Side-chain variants of a minibinder against a Bacillales DUF4240 protein

A tyrosine stands out from one helix of the target, a DUF4240 domain-containing protein from Bacillales, one turn beyond a pair of adjacent tryptophans. Together they form an aromatic patch bordered by loops and charged side chains. The binder is a helical miniprotein of 63 residues. All structures and rankings here are predictions drawn from a modelled interface, and nothing is measured.

Target sequence: MNKQLFKSLDNSKLGWACMSPIMEPLRGKDPILKSQVYSELTPSQQDLFMFYAYYNHAKHSLAEYYWWTAYYLAQPKIWTEIKLRLRNFGDENIVGLLEETEEVLQKWSHPRSMESFDVSVNDLENDSLLRESLSPLYSHFQKITPFTLNQIGIYIRKHPEEFILVETQQQIKENVTNSDYPSS

Starting binder sequence: MMSYGEILEWVLKELLKEGIPKSAYDFFEYYAQNPELREKVPASEVKKLYEELKKKYPEYFKR

A model of the two together, with the target as the first chain:
């Protein structure tokens, strides 16, 4: 990230500004490549990687909160890592909220594997009990995450060495982009 | 309402911009990140959609 932008950004935007050069080139890419890039991040970057992998999708609506939670629940390794990293970096309220959401999805027999995954964005319109169970959880998610975003920015400003400088992040981005050239 | 053939063509055009997935698993990653596609196609039919794309447009799905 550019030094001028780093100084001028609002705290709540600083985390994504640090992580977007790493994460955006990985969208829709080979899981092995994603895992390799992730393993090379600092522990603080790994905390943010997992937070934004969940938050950037879940934040958009109750339906997206539902769908993406169910999607990651079907991928137990990823779901475990999300909860682990959020515990390290976010407050315990977010982890507790995700565990409450997990309990609701378990009650509705949502699968823990992609083989059985058939969740729809329309499920909440078709099942009012599910919608009513999830709605207060999503409302709580919306209430606590702005504080988390601000605290991430404050932490980054206090510990900039834990977040790779622009040149290193740019190098990772260039390597991912070059390695993902499609065969036609 | 889009016909099934129109969905295939639309998805192909987007994949040409984003990169052609090498497997049904990689295609599901694209599906997950495409809310418009998630509205049009159930998750259970995504593998079938990928295989039909490969059948209709084999020139773009080379190894």
């Amino acid at each position: 990230m550019n030094k001028q932008l780093f100084k001028s950004l609002d705290n709540s935007k600083l985390g994504w500004a640090c992580m977007s050069p790493i994460m955006e080139p990985l969208r829709g890419k080979d899981p092995i490549l994603k895992s390799q890039v992730y393993s090379e991040l600092t522990p603080s970057q790994q905390d943010l990687f997992m937070f934004y992998a969940y938050y950037n999708h879940a934040k958009h609506s109750l339906a997206e909160y539902y769908w993406w939670t169910a999607y990651y629940l079907a991928q137990p390794k990823i779901w475990t890592e999300i909860k682990l990293r959020l515990r390290n970096f976010g407050d315990e309220n977010i982890v507790g909220l995700l565990e409450e959401t997990e309990e609701v999805l378990q009650k509705w027999s949502h699968p823990r594997s992609m083989e059985s995954f058939d969740v729809s964005v329309n499920d909440l319109e078709n099942d009012s009990l599910l919608r009513e169970s999830l709605s207060p959880l999503y409302s709580h998610f919306q209430k606590i995450t702005p504080f988390t975003l601000n605290q991430i920015g404050i932490y980054i400003r206090k510990h900039p060495e834990e977040f790779i400088l622009v040149e290193t992040q740019q190098q990772i981005k260039e390597n991912v982009t070059n390695s993902d050239y499609p065969s036609s | 309402m889009m016909s099934y053939g129109e969905i295939l063509e639309w998805v192909l055009k987007e994949l040409l911009k984003e990169g052609i997935p090498k497997s049904a698993y990689d295609f599901f990653e694209y599906y997950a990140q495409n809310p418009e596609l998630r509205e049009k196609v159930p998750a259970s039919e995504v593998k079938k959609l990928y295989e039909e794309l490969k059948k209709k447009y084999p020139e773009y799905f080379k190894r």

The tyrosine is target Y71 and the tryptophans are W67 and W68, and the binder meets this region with its second, third and fourth helices. Each variant is made from and compared with the incumbent, the best design so far, which at first is the starting binder.

The first variant is Y25L+K62L. Binder Y25, in helix 2, rests against target P31, while binder K62 lies in a loop and has no lasting contact with the target. The variant ranks worse, and the starting binder remains the incumbent. No reliable placement on the target emerges. Each edit may expose a purely hydrophobic side chain where a polar group is more suitable, but their effects cannot be separated.

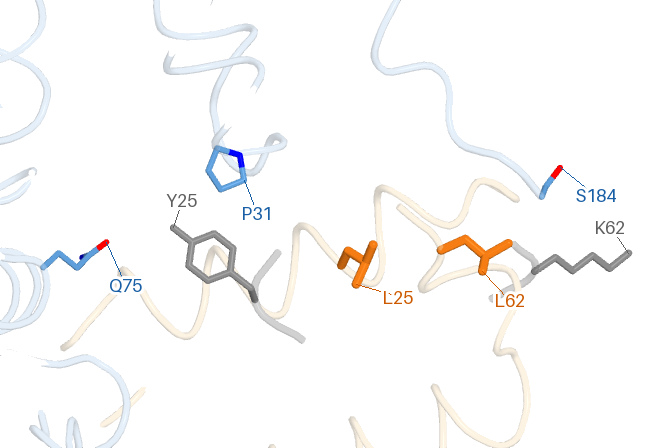
Y25L+K62L laid onto the earlier design's pose, with old side chains in gray, new ones in orange and target P31, Q75 and S184 in blue. These views use one predicted model apiece and draw its polar contacts as dashes; a bond that most other predictions lack is treated as absent in the text.

E29Y replaces a helix 2 glutamate that forms a salt bridge with target K34 and a hydrogen bond to target Y71. It ranks worse than the incumbent, and its position on the target is uncertain. Tyrosine can form hydrogen bonds but is neutral and bulky, so the loss of charge pairing with the lysine is a likely cause.

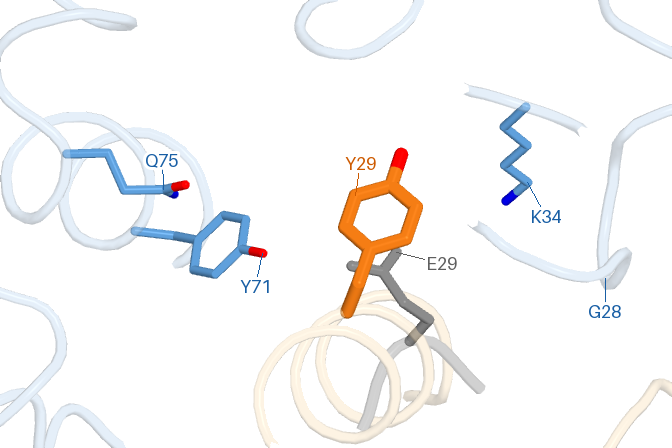
E29Y with target G28, K34, Y71 and Q75.

In helix 3, R38K changes an arginine that pairs with the charge of target E64 and lies against target W67. The result ranks worse, with no dependable model of the complex. Lysine retains the positive charge, which suggests that charge alone is insufficient here. The flat guanidinium group of arginine is probably better able to engage a carboxylate while resting on an aromatic ring.

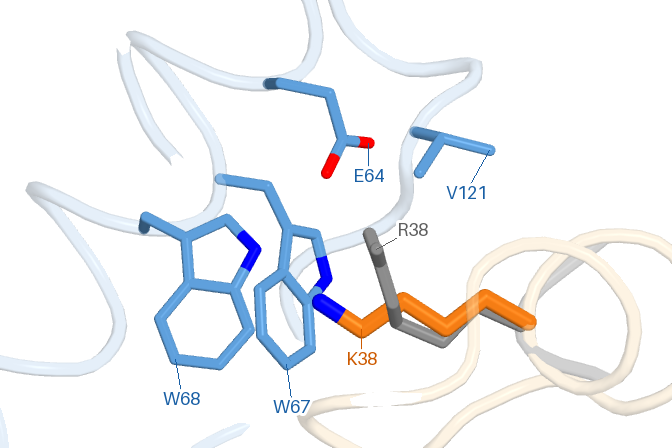
R38K laid onto the earlier design's pose, with target E64, W67, W68 and V121.

F28I alters the helix 2 phenylalanine that nestles among target Y71, M114 and F117. This variant ranks worse and cannot be placed with confidence. Isoleucine is also hydrophobic, but it is shorter and branches close to the backbone, so it probably fills this aromatic-lined space less well than a flat ring.

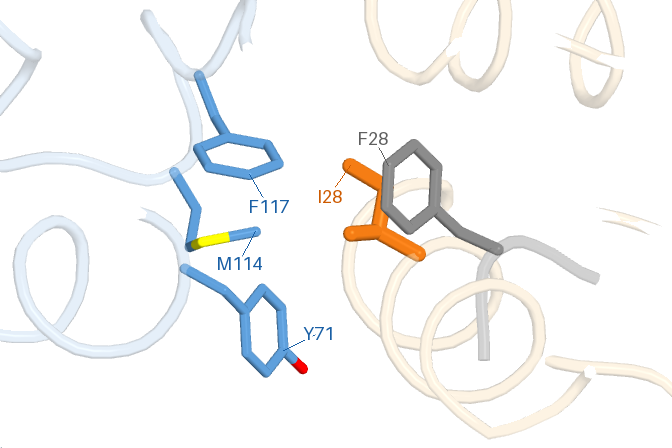
F28I with target Y71, M114 and F117.

A43G removes the methyl group of a helix 4 alanine that touches target F117 and D118. The glycine variant ranks worse, and the prediction settles on no clear arrangement. The edit may cost a small but snug nonpolar contact, and the flexibility of glycine may also loosen the helix.

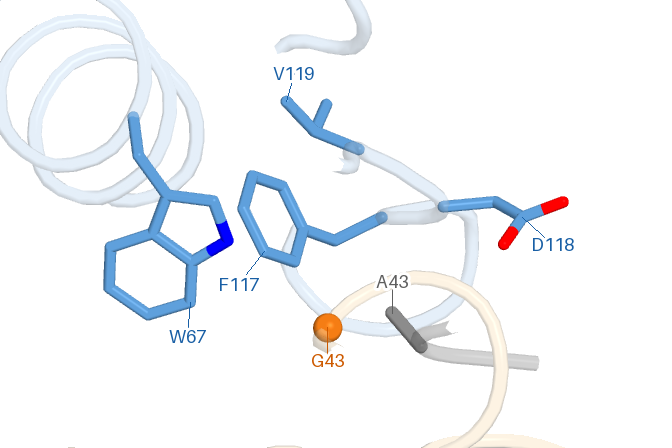
A43G with target W67, F117, D118 and V119.

R38F puts an aromatic ring in place of the binder arginine that contacts target E64 and W67. It too ranks worse, leaving the bound geometry unresolved. Phenylalanine could in principle lie against the tryptophan, but it offers the glutamate no charge. Read alongside R38K, this suggests that the position needs both a flat shape and a positive charge.

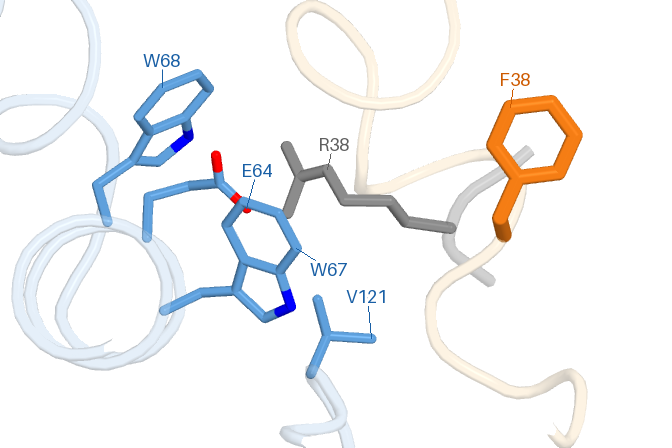
R38F laid onto the earlier design's pose, with target E64, W67, W68 and V121.

D26E+Q33E combines two edits in helix 2. Binder D26 only grazes the target loop from G28 to P31, and binder Q33 rests against target R27 and W68. The pair ranks better and becomes the incumbent. Binder E33 now forms a salt bridge with target R27 and a hydrogen bond to target H57, whereas binder E26 sits near the like charge of target D30. The contacts of E33 look the more favorable, although neither edit is tested alone and the gain belongs to the pair.

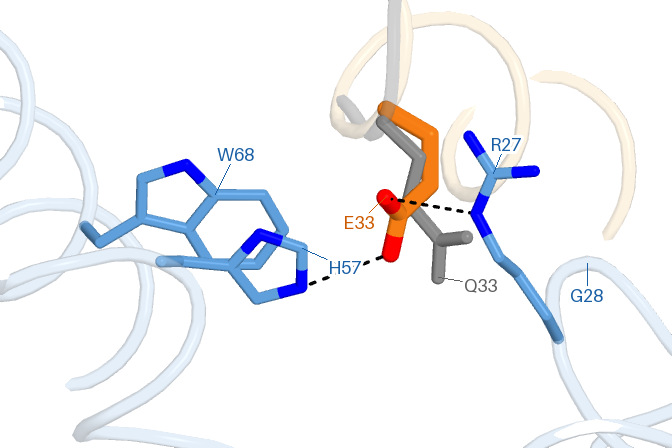
Q33E with target R27, G28, H57 and W68.

Y30F takes the hydroxyl from a helix 2 tyrosine that makes no persistent contact with the target. The ranking is essentially unchanged, and the incumbent keeps its tyrosine. Phenylalanine likewise finds no steady partner, so the hydroxyl appears to matter little to the interface.

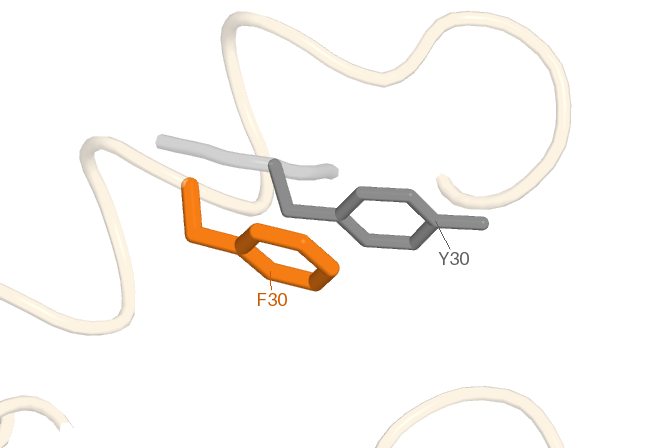
Y30F, with no target residue near enough to be drawn.

F28Y adds a hydroxyl to the binder ring that sits among target Y71, M114 and F117. The variant ranks far worse, and no trustworthy bound arrangement is found. The hydroxyl may crowd the pocket or become buried without a hydrogen-bonding partner. Together with F28I, this points to a site that is selective for both the shape and the nonpolar character of phenylalanine.

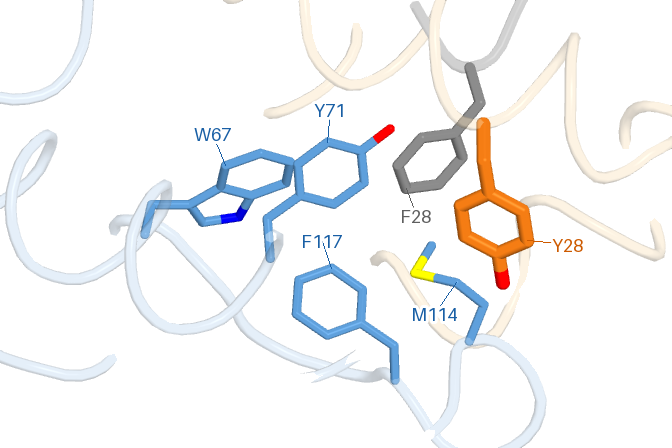
F28Y with target W67, Y71, M114 and F117.

E26Y exchanges the binder glutamate lying near target D30 for a neutral aromatic residue. It ranks far worse than the incumbent, and its placement is unreliable. Removing a like-charge pairing might be expected to help, so the earlier contact does not explain the result. One possibility is that the ring is too bulky to fit beside this target loop.

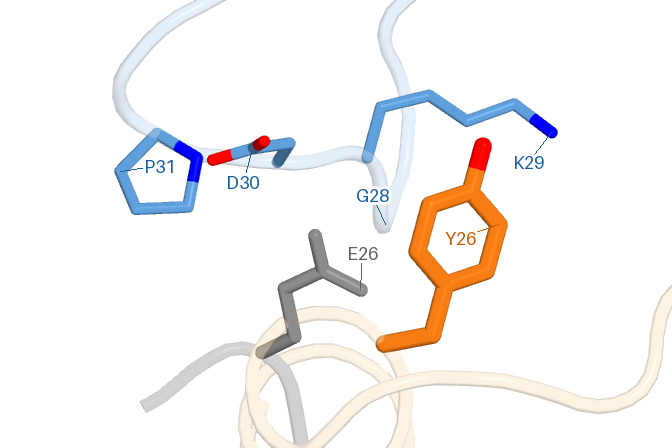
E26Y laid onto the earlier design's pose, with target G28, K29, D30 and P31.

S44H enlarges a helix 4 serine that touches target D118 and hydrogen-bonds to it, partly through the backbone. The variant ranks about level with the incumbent and is not carried forward. Histidine makes the same kinds of contact with D118. The position probably tolerates the change because either side chain can donate a hydrogen bond and the backbone interaction survives.

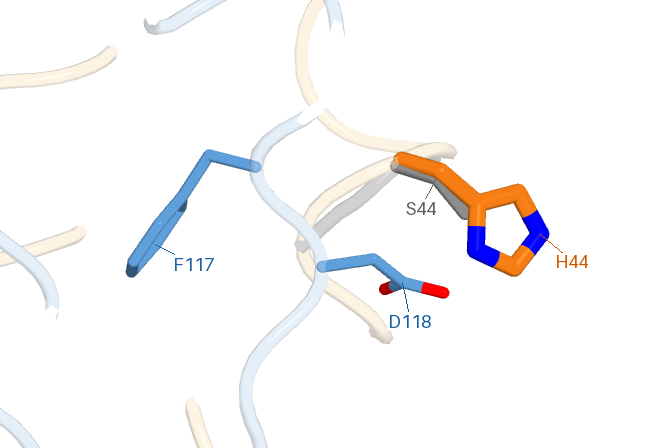
S44H with target F117 and D118.

P35R replaces a helix 3 proline that has no stable contact with the target. This variant ranks better, and R35 joins E26 and E33 in the incumbent. The arginine lies along target E64 and forms a salt bridge with it. Elsewhere, binder E29 gains contact with target P31, and binder E33 settles against target H57. A further positive partner for E64 is the likely benefit, though removing proline may also let the helix adjust.

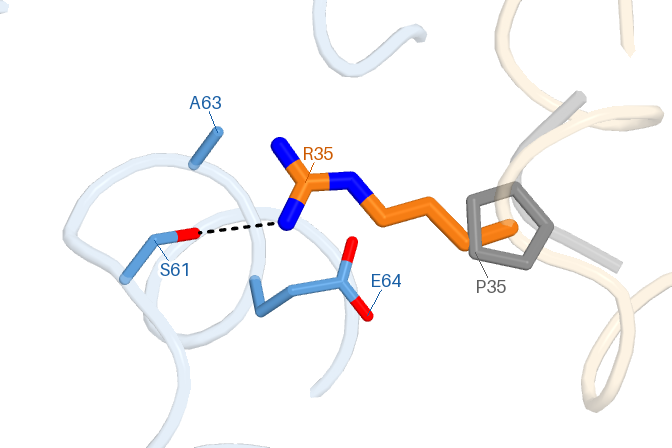
P35R with target S61, A63 and E64.

In helix 1, E18S shortens a glutamate that is linked to target K29 by a backbone hydrogen bond. The serine variant ranks worse. S18 only brushes K29, and binder E33 loses its close fit against target H57. The longer, acidic side chain may help to hold the binder beside this loop, which carries the positive charges of target R27 and K29.

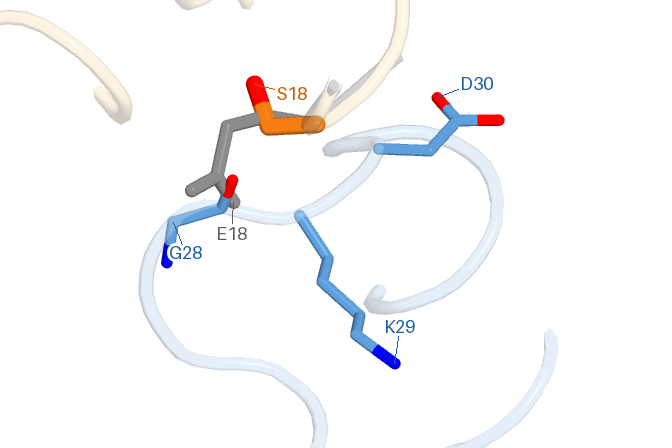
E18S, with the old binder laid onto the new pose and target G28, K29 and D30 drawn.

E18A trims the same binder glutamate, with its backbone hydrogen bond to target K29, down to a methyl group. Again the variant ranks worse, so E18 stays. A18 makes a backbone-to-backbone hydrogen bond with target D30, but the salt bridges from binder E29 to target K34 and from binder E33 to target R27 disappear, as does the packing of E33 against target H57. Both short replacements thus seem to disturb the seating of helix 2.

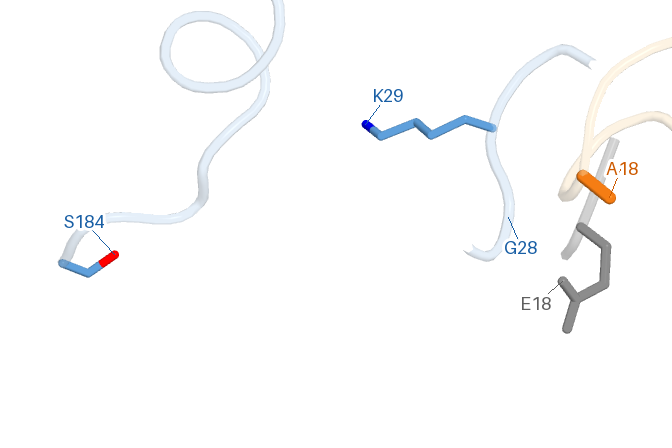
E18A with target G28, K29 and S184.

E33F replaces the binder glutamate that lies against target R27 and H57, forming a salt bridge with the former and a hydrogen bond with the latter. The variant ranks far worse and yields no well-defined complex. Phenylalanine can make neither polar interaction, and its bulk probably suits this spot poorly despite the nearby target W68.

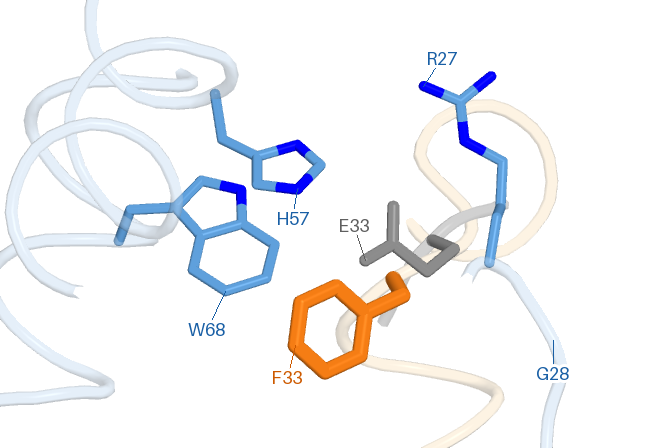
E33F with target R27, G28, H57 and W68.

R35N puts a short, neutral amide in place of the binder arginine that lies along target E64 and pairs with its charge. It ranks worse. N35 scarcely reaches E64, and binder E33 no longer fits closely against target H57. Since asparagine also frees the backbone from proline, the advantage of arginine probably comes from its reach and charge.

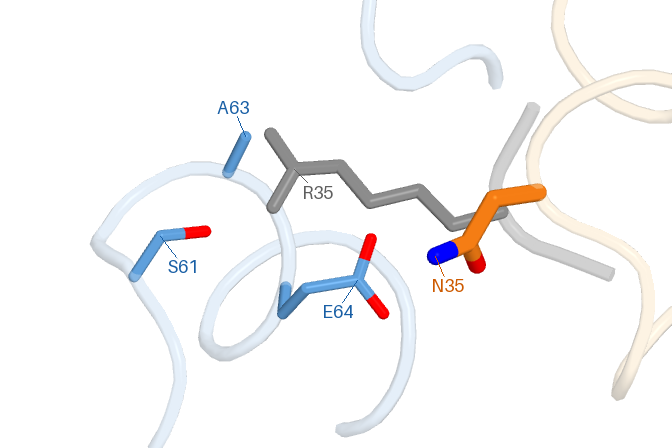
R35N with target S61, A63 and E64.

Y30D introduces an acid at the helix 2 tyrosine, which in this incumbent has only a glancing contact with target G28. The variant ranks worse and is set aside. The new aspartate touches G28 just as lightly, so the contacts do not account for the difference. Given that phenylalanine is tolerated here, the ring may support the binder's own fold.

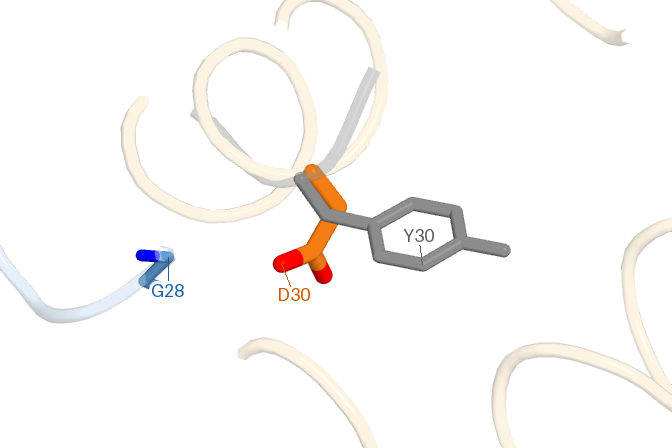
Y30D with target G28.

Y25D introduces an acid at another helix 2 tyrosine, which by now only skims target P31. The variant ranks better and takes over as the incumbent. D25 itself remains marginal to P31, but binder E26 and E29 both come to rest against target K29, while binder A43 loses its contact with target D118. The benefit seems indirect: a small acidic residue may let helix 2 sit closer to the lysine-bearing loop. The earlier leucine at this position lacks that charge and comes with a second edit, so it is not a clean comparison.

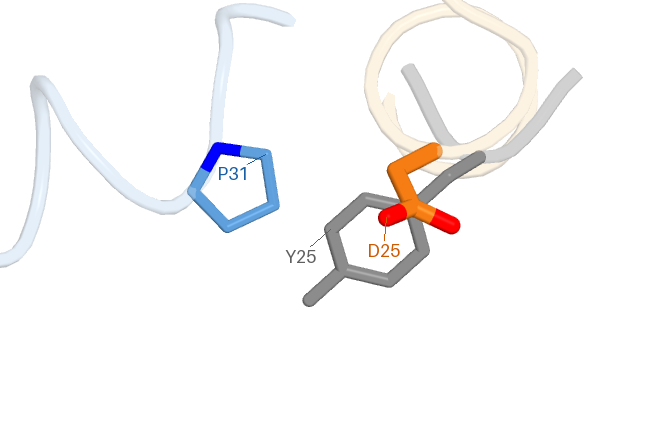
Y25D with target P31.

The best design overall is this last incumbent, Y25D+D26E+Q33E+P35R. It ranks far better than the starting binder, and its interface is predicted with confidence.

Final binder sequence: MMSYGEILEWVLKELLKEGIPKSADEFFEYYAENRELREKVPASEVKKLYEELKKKYPEYFKR

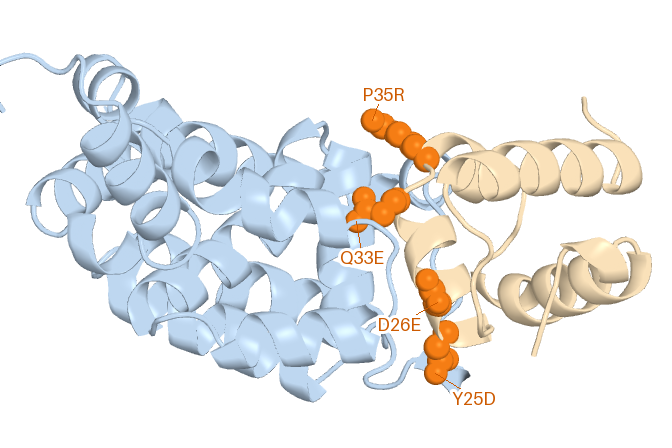
The whole final complex, with the target in pale blue, the binder in pale orange and the side chains that differ from the start as orange spheres.

The predictions favor a binder with a closely fitted nonpolar center. Binder position 28 calls for phenylalanine against target Y71, M114 and F117. Binder A32 sits against target W67, W68 and Y71, although no variant tests it. In helix 4, alanine is preferred to glycine at position 43 beside target F117, and either serine or histidine at position 44 supplies hydrogen bonding to target D118.

Around that center, predicted binding is best with complementary charges. On helix 2, the models favor glutamate at position 29 for target K34 and Y71, and glutamate at position 33 for target R27 and H57. On helix 3, they favor arginine at both 35 and 38 for target E64, with binder R38 also lying against target W67 and V121. Near the target loop around K29, the preferred binder carries E18, D25 and E26, with the caveat that E26 and E33 enter only as a pair. An aromatic ring at binder position 30 is also favored despite making little contact.

The predictions disfavor a hydroxyl-bearing ring or a branched isoleucine at binder position 28, aromatic replacements for the glutamates at 26, 29 and 33, and short side chains at 18 and 35. They also disfavor lysine or phenylalanine at 38, each of which preserves only part of the chemistry that arginine offers this target.